The target was a bacterial YCII-related domain-containing protein.

Target sequence: MSVYLYRLIPPRPDFPAGMTPAEGAAMQSHFAYWTGQMNRGSVIVYGPVPDPKGTWGIAVLTVGDEAQARTICAGDPAVTANAGFSFELIAMPHAIVRGDTANAS

Starting binder: SDDDDFEEFARLIREIVRENDSSEVTNALRFILFIFGFGGDEFLERLLGMSDDELVRLFRSMGLNSEVIRYLIEIIRRLRRQ

Here is the predicted structure of the unmutated complex.
């Protein structure tokens, strides 16, 4: 099991202010997508980060390898909708995780 | 206080989610809590200053159905009265 940090970068620092219908649809799909990943046990935590330098979204993944992490992140509808969102994926080889990262598995 | 508005918004959303049997409604409300978390206190305070008509237009642009919108409008009205 390996741990990865997914960082979703919204189109602008003050997101969700001025959110367009296309952005809203992308975020609805994004939310459903990561809720599904959480339910499958692939995600420890996900949600918004109201960073003063600009808001962003986090997901911390527990997966078998980097290829699996990249496949999951590339499938994020926020990114595939081409609505101005981008992402970063960073390996966390020394992560310390509370107990079992997949309580249901 | 103004600093606690988001926490009260989140609490009221969670109460409805706990008591409502519709997964469609509860998933939409969880999505709203999630998306408002990007904007924090400032975003919610801006919404508290909007008219009900402006709020309905905003929530419809997010793809929310009428039942979810009614819940959100009632929560915002309640926060305004505090």
């Amino acid at each position: 099991m390996s741990v990865y940090l997914y960082r979703l970068i919204p189109p602008r620092p003050d997101f969700p202010a001025g959110m367009t219908p296309a952005e809203g649809a992308a975020m609805q799909s994004h939310f459903a997508y990561w809720t599904g990943q959480m339910n499958r046990g692939s995600v420890i935590v996900y949600g918004p980060v109201p960073d003063p330098k600009g808001t962003w979204g986090i997901a911390v993944l527990t997966v078998g390898d980097e290829a699996q992490a990249r496949t999951i992140c590339a499938g994020d509808p926020a990114v595939t909708a081409n609505a101005g969102f981008s992402f970063e994926l960073i390996a966390m080889p020394h992560a310390i995780v509370r107990g079992d990262t997949a309580n249901a598995s | 206080s103004d600093d606690d508005d988001f926490e009260e918004f989140a609490r009221l959303i969670r109460e409805i989610v706990r008591e409502n049997d519709s997964s469609e409604v509860t998933n939409a409300l969880r999505f709203i809590l999630f998306i408002f978390g990007f904007g924090g206190d400032e975003f919610l305070e801006r919404l508290l200053g909007m008219s009900d008509d402006e709020l309905v237009r905003l929530f419809r642009s997010m793809g929310l159905n009428s039942e979810v919108i009614r819940y959100l409008i009632e929560i915002i009205r309640r926060l305004r009265r505090q």

All structures and binding effects here were model predictions, and experiments might show something different.

## Variant 1: position 58

We began with p.Leu58Tyr in the binder's fourth helix, where the leucine had no steady contact with the target. The swap was predicted to destabilize the complex. Tyrosine only grazed target Met19, so the ring may have added bulk for little return.

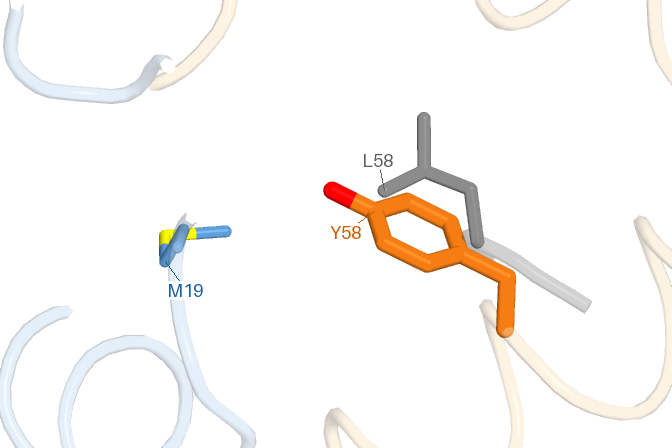
Binder swap p.Leu58Tyr near target Met19, with the old side chain gray, the new one orange and target residues blue. Dashes in these pictures mark polar contacts in a single prediction; the text goes by what most predictions agree on, which may be fewer bonds.

## Variant 2: position 43

Next came p.Phe43Met in helix 3, replacing a ring that rested on target Pro16. This too destabilized the modelled complex. Methionine still reached that proline, but a flexible chain probably covered it less well than a flat aromatic face.

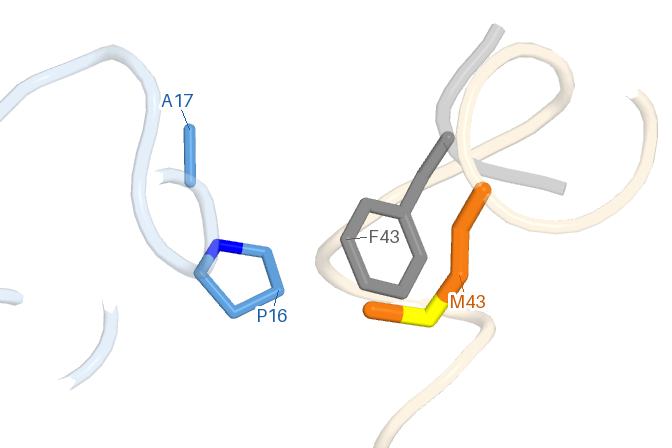
The p.Phe43Met swap beside target Pro16 and Ala17.

## Variant 3: positions 61 and 64

In p.Ser61Gln/p.Leu64Ile, the helix 4 serine had brushed target Pro21, while the loop leucine had no lasting target contact. Predicted stability was essentially unchanged, and the starting design remained the parent. Gln61 merely skimmed target Met19, Thr20 and Pro21, Ile64 stayed clear, and some contacts elsewhere lapsed.

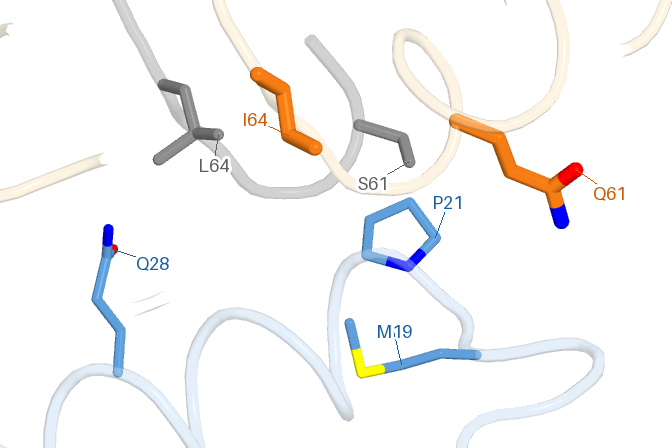
The p.Ser61Gln/p.Leu64Ile swaps with target Met19, Pro21 and Gln28.

## Variant 4: positions 35 and 62

The pair p.Ile35Met/p.Met62Phe changed two residues lying against target Met19; the helix 2 isoleucine also touched target Phe15 and Met27. The prediction was a less stable complex. Phe62 preserved its position's contacts, but binder Met35 lost target Phe15. Looser packing was plausible, though either swap could have been responsible.

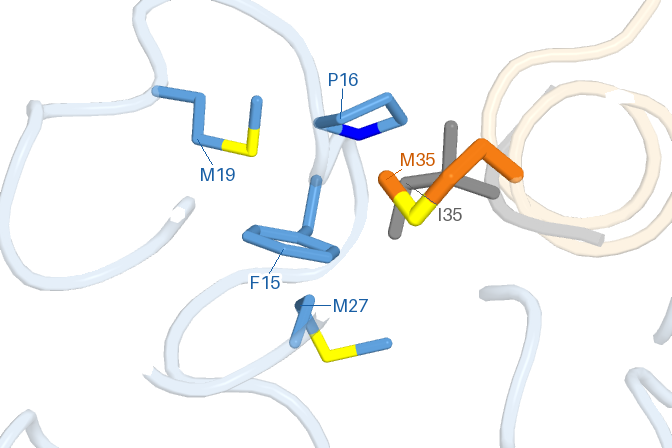
The p.Ile35Met swap among target Phe15, Pro16, Met19 and Met27.

## Variant 5: position 34

With p.Phe34Tyr, a hydroxyl was added to a helix 2 ring nestled among target Met27, His30, Phe31, Tyr46, Gly47 and Pro48. The swap was predicted to stabilize the complex, and this variant became the parent. Tyrosine kept those neighbours except Met27 and hydrogen-bonded to target His30. Gaining a polar partner while retaining the ring likely explained the benefit.

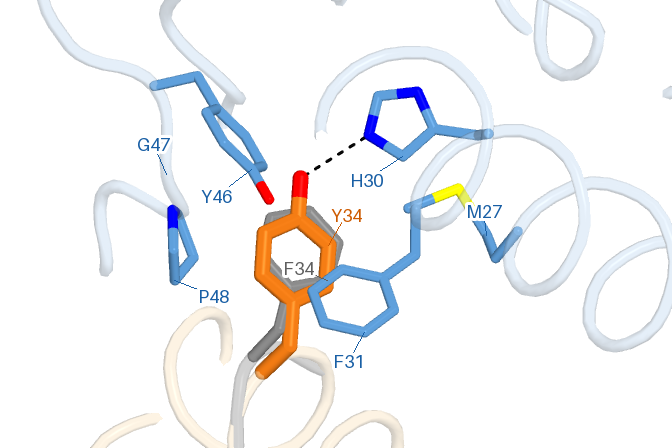
The p.Phe34Tyr swap with target Met27, His30, Phe31, Tyr46, Gly47 and Pro48.

## Variant 6: positions 30 and 61

Then came p.Arg30Asp/p.Ser61His. The helix 2 arginine had leaned on target Phe31, and the serine had just reached target Pro21. Together the swaps stabilized the predicted complex, and both joined Tyr34 in the new parent. Asp30 still met target Phe31, while His61 settled against target Thr20 and Pro21 and hydrogen-bonded to the target's Met19 backbone. Those contacts suggested histidine helped, but neither swap was tested alone.

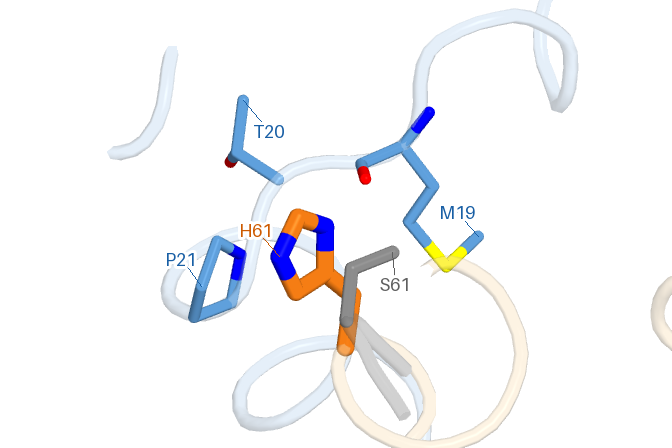
The p.Ser61His swap beside target Met19, Thr20 and Pro21.

## Variant 7: positions 38 and 58

In p.Phe38Trp/p.Leu58Tyr, the helix 2 phenylalanine had occupied a pocket of target Phe15, Met27, Pro48, Thr55, Trp56 and Gly57; the leucine by now grazed target Met19. The pair was predicted to destabilize the complex greatly. Tryptophan added target Leu8, Pro10 and Pro16 and a backbone hydrogen bond to target Thr55, while Tyr58 made no steady contact. Binder His61 lost its hydrogen bond, so the extra bulk may have shifted the binder.

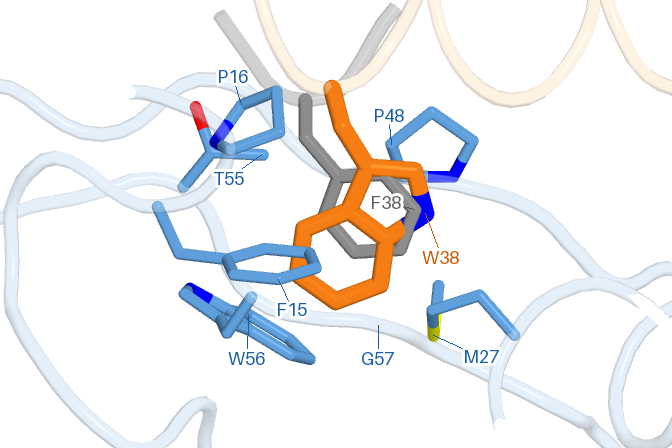
The p.Phe38Trp swap amid target residues including Phe15, Met27, Pro48 and Trp56.

## Variant 8: positions 58 and 63

The combination p.Leu58Tyr/p.Gly63Val altered that same leucine and a loop glycine that lightly touched target Gln28. Strong destabilization was predicted. The binder could not be placed reliably, leaving its new contacts unknown.

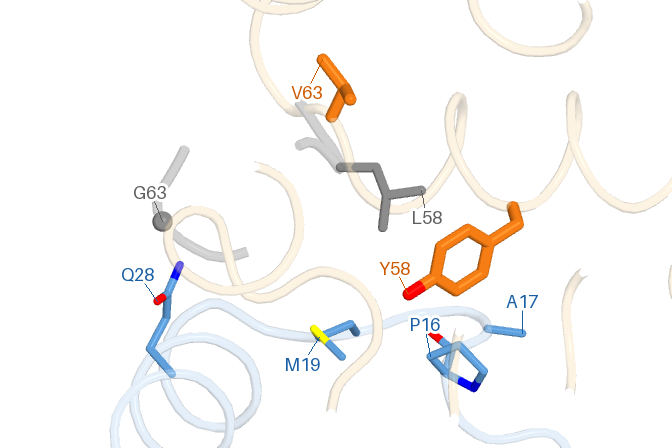
The p.Leu58Tyr/p.Gly63Val variant overlaid on the parent's pose, near target Pro16, Ala17, Met19 and Gln28.

## Variant 9: position 31

In helix 2, p.Phe31Gly removed a binder ring lying across target Met27, Gln28 and Phe31. The computed complex was destabilized. Glycine barely reached the latter two, and contacts elsewhere rearranged. Lost hydrophobic surface and glycine's poor helix propensity were both likely costs.

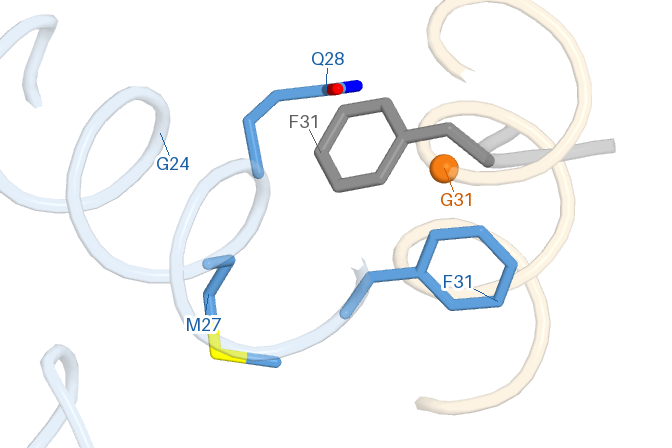
The p.Phe31Gly swap facing target Gly24, Met27, Gln28 and Phe31.

## Variant 10: position 63

Here p.Gly63Val stood alone, at the loop glycine near target Gln28. It was predicted to destabilize the complex severely, again without a dependable pose. Valine thus did harm even without Tyr58, perhaps because the loop needed backbone angles that suit glycine.

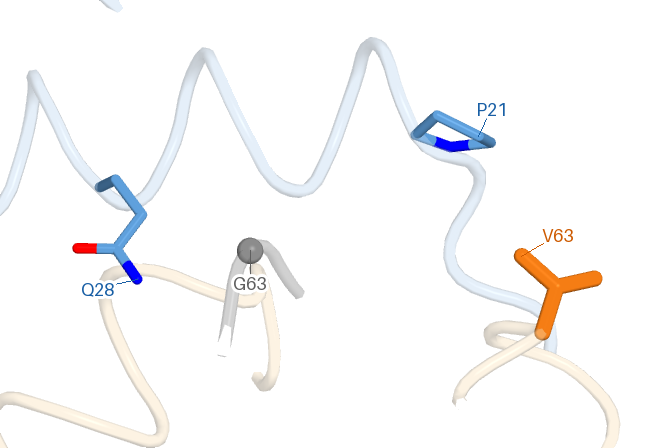
The p.Gly63Val variant overlaid on the parent's pose, near target Pro21 and Gln28.

## Variant 11: position 38

With p.Phe38Met, we returned to the ring in the target's Phe15–Met27–Trp56 pocket. Predicted stability fell sharply. Methionine gained target Pro16 and a backbone hydrogen bond to target Thr55 but lost target Met27, Trp56 and Gly57, suggesting that a slender chain underfilled the pocket.

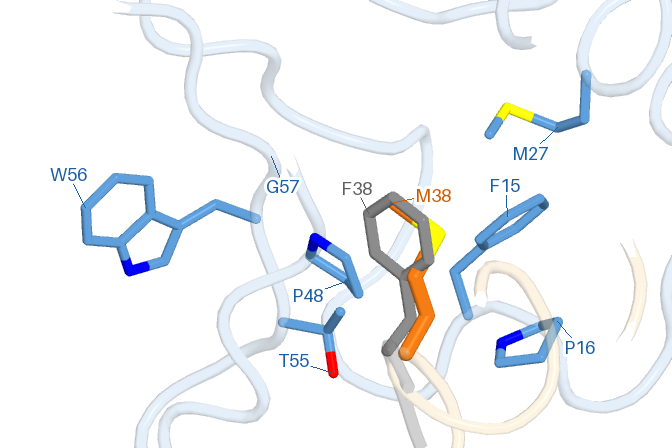
The p.Phe38Met swap with target residues including Phe15, Met27, Thr55 and Trp56.

## Variant 12: positions 37 and 49

Two glycines changed in p.Gly37Ala/p.Gly49Ala. The first, in helix 2, had skimmed target Pro48, Val49 and Pro50; the second, in helix 3, had no steady target partner. The modelled complex was greatly destabilized. Ala37 pressed on target Pro48, Ala49 stayed clear, and binder Ile35 and His61 lost interactions with target Met19. Alanine usually suits helices, but room may have been short here.

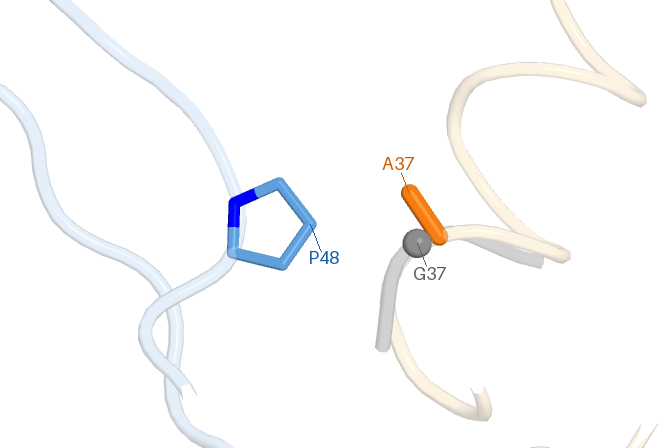
The p.Gly37Ala swap against target Pro48.

## Variant 13: positions 36 and 37

In p.Phe36Met/p.Gly37Ala, the glycine near target Pro48 changed alongside its neighbour, which had no persistent target contact. The pair was predicted to destabilize the complex. Met36 remained off the interface, Ala37 met target Pro48, and binder Met62 lost its backbone hydrogen bond to target Gln28. Suspicion fell on the shared alanine.

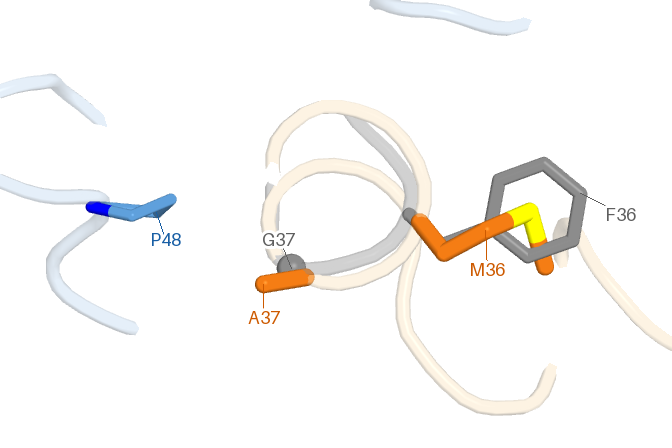
The p.Phe36Met/p.Gly37Ala swaps near target Pro48.

## Variant 14: positions 38 and 76

Next, p.Phe38Trp/p.Ile76Val changed the pocket phenylalanine and a helix 5 isoleucine outside the interface. Destabilization was the predicted result. Val76 made no steady target contact, and tryptophan again reached further, while binder Ile35, Phe43 and His61 each lost an interaction, possibly through crowding.

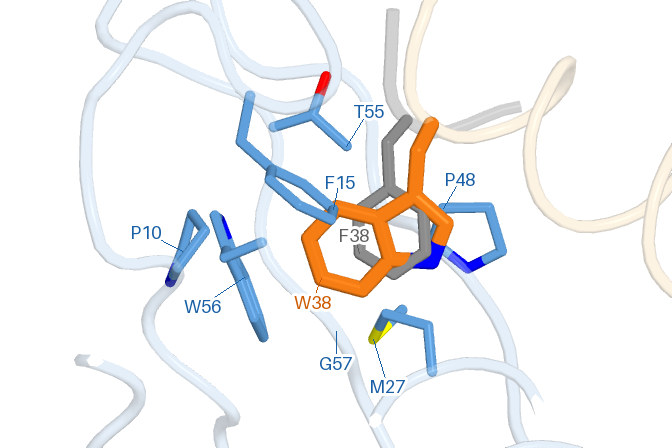
The p.Phe38Trp swap with target residues including Pro10, Phe15, Met27 and Trp56.

## Variant 15: position 37

On its own, p.Gly37Ala added a methyl where glycine had skirted target Pro48 through Pro50. That sufficed to destabilize the predicted complex. Alanine rested on target Pro48 while binder Ile35 lost target Met19, as though the methyl had wedged the helix aside.

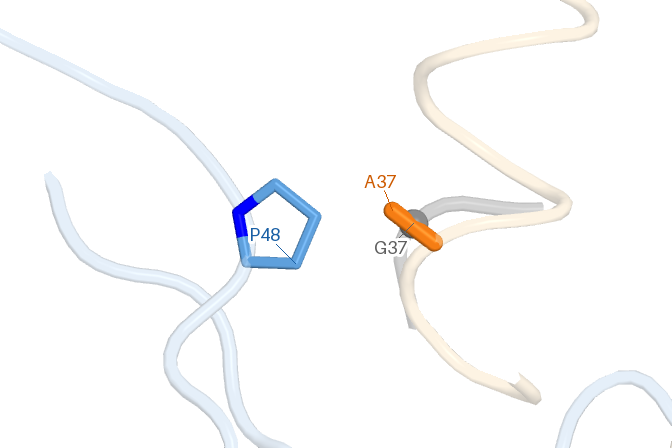
The lone p.Gly37Ala swap beside target Pro48.

## Variant 16: positions 5 and 38

The swaps p.Asp5Ala/p.Phe38Trp replaced a helix 1 aspartate without steady target contacts and, once more, the pocket ring. The complex was predicted to be destabilized. Ala5 stayed uninvolved, tryptophan made its wider contacts, and binder Phe43 lost target Ala17. Tryptophan had now fared poorly with three different partners, which implicated it without isolating it.

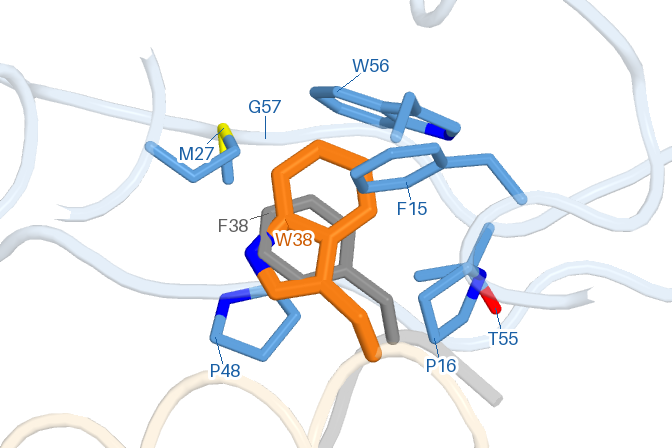
The p.Phe38Trp swap near target residues including Phe15, Pro16, Pro48 and Thr55.

## Variant 17: positions 31 and 34

In p.Phe31Leu/p.Tyr34Arg, both old rings had touched target Phe31, and the tyrosine had hydrogen-bonded to target His30. A large destabilization was predicted, with no trustworthy pose to inspect. Arginine's charge may have suited this largely nonpolar patch poorly, though leucine could also have contributed.

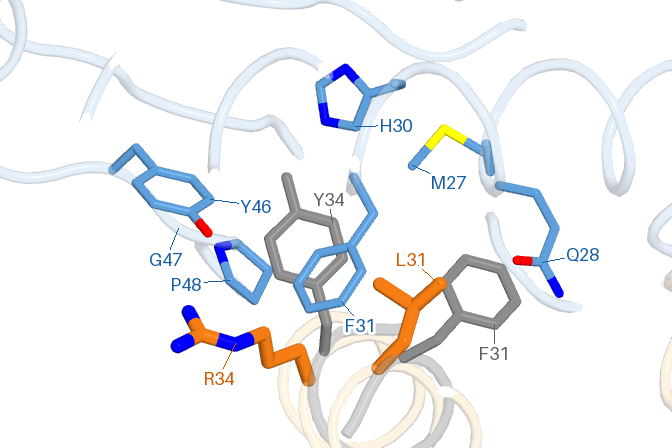
The p.Phe31Leu/p.Tyr34Arg variant overlaid on the parent's pose, with target residues including Met27, His30, Phe31 and Tyr46.

## Variant 18: position 43

With p.Phe43His, a more polar ring replaced the one covering target Pro16 and Ala17. The swap destabilized the computed complex. Histidine kept only the proline, and binder His61 and Met62 lost their hydrogen bonds. Like methionine earlier, it probably lacked phenylalanine's broad hydrophobic face.

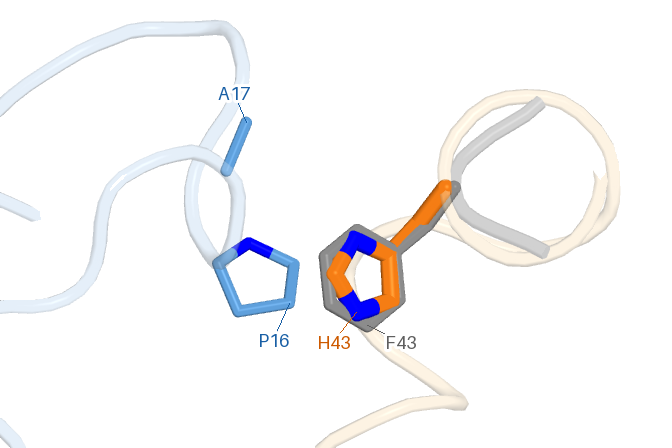
The p.Phe43His swap beside target Pro16 and Ala17.

## Variant 19: positions 34 and 38

The pair p.Tyr34Trp/p.Phe38Val enlarged the residue bonded to target His30 and shrank the one against target Phe15 and Trp56. It was predicted to destabilize the complex heavily. No reliable pose emerged, so crowding at one site and a cavity at the other remained conjecture.

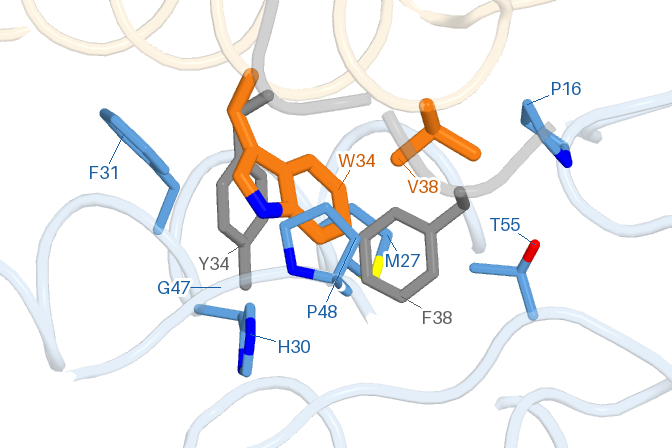
The p.Tyr34Trp/p.Phe38Val swaps with target residues including Met27, His30, Pro48 and Thr55.

## What the predictions favored

The best design was variant 6, carrying p.Arg30Asp/p.Phe34Tyr/p.Ser61His, and its complex was predicted to be far more stable than the starting one.

Final binder: SDDDDFEEFARLIREIVRENDSSEVTNALDFILYIFGFGGDEFLERLLGMSDDELVRLFRHMGLNSEVIRYLIEIIRRLRRQ

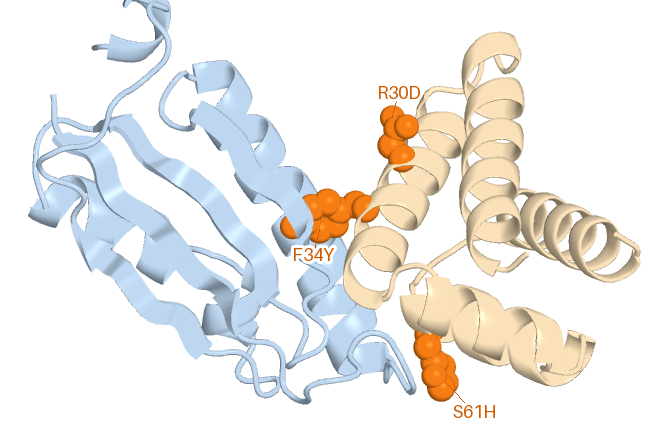
The final complex, with the target pale blue, the binder pale orange and side chains differing from the start as orange spheres.

The predictions favored an aromatic face on binder helix 2: Phe31 across target Met27, Gln28 and Phe31, Tyr34 hydrogen-bonding to target His30, and Phe38 filling the pocket, with Ile35 adding hydrophobic packing. On helix 3, Phe43 covered target Pro16 and Ala17, while Arg46, never varied, formed a salt bridge with target Asp14. On helix 4, His61 and Met62 engaged target Met19, although histidine was favored only as tested, together with Asp30.

The predictions argued against replacing binder Gly37 or Gly63, putting tyrosine at 58, or giving up phenylalanine at 31, 38 or 43. Tryptophan at 38 touched more of the target, yet every variant carrying it fell behind, suggesting that a side chain's fit mattered more than its reach.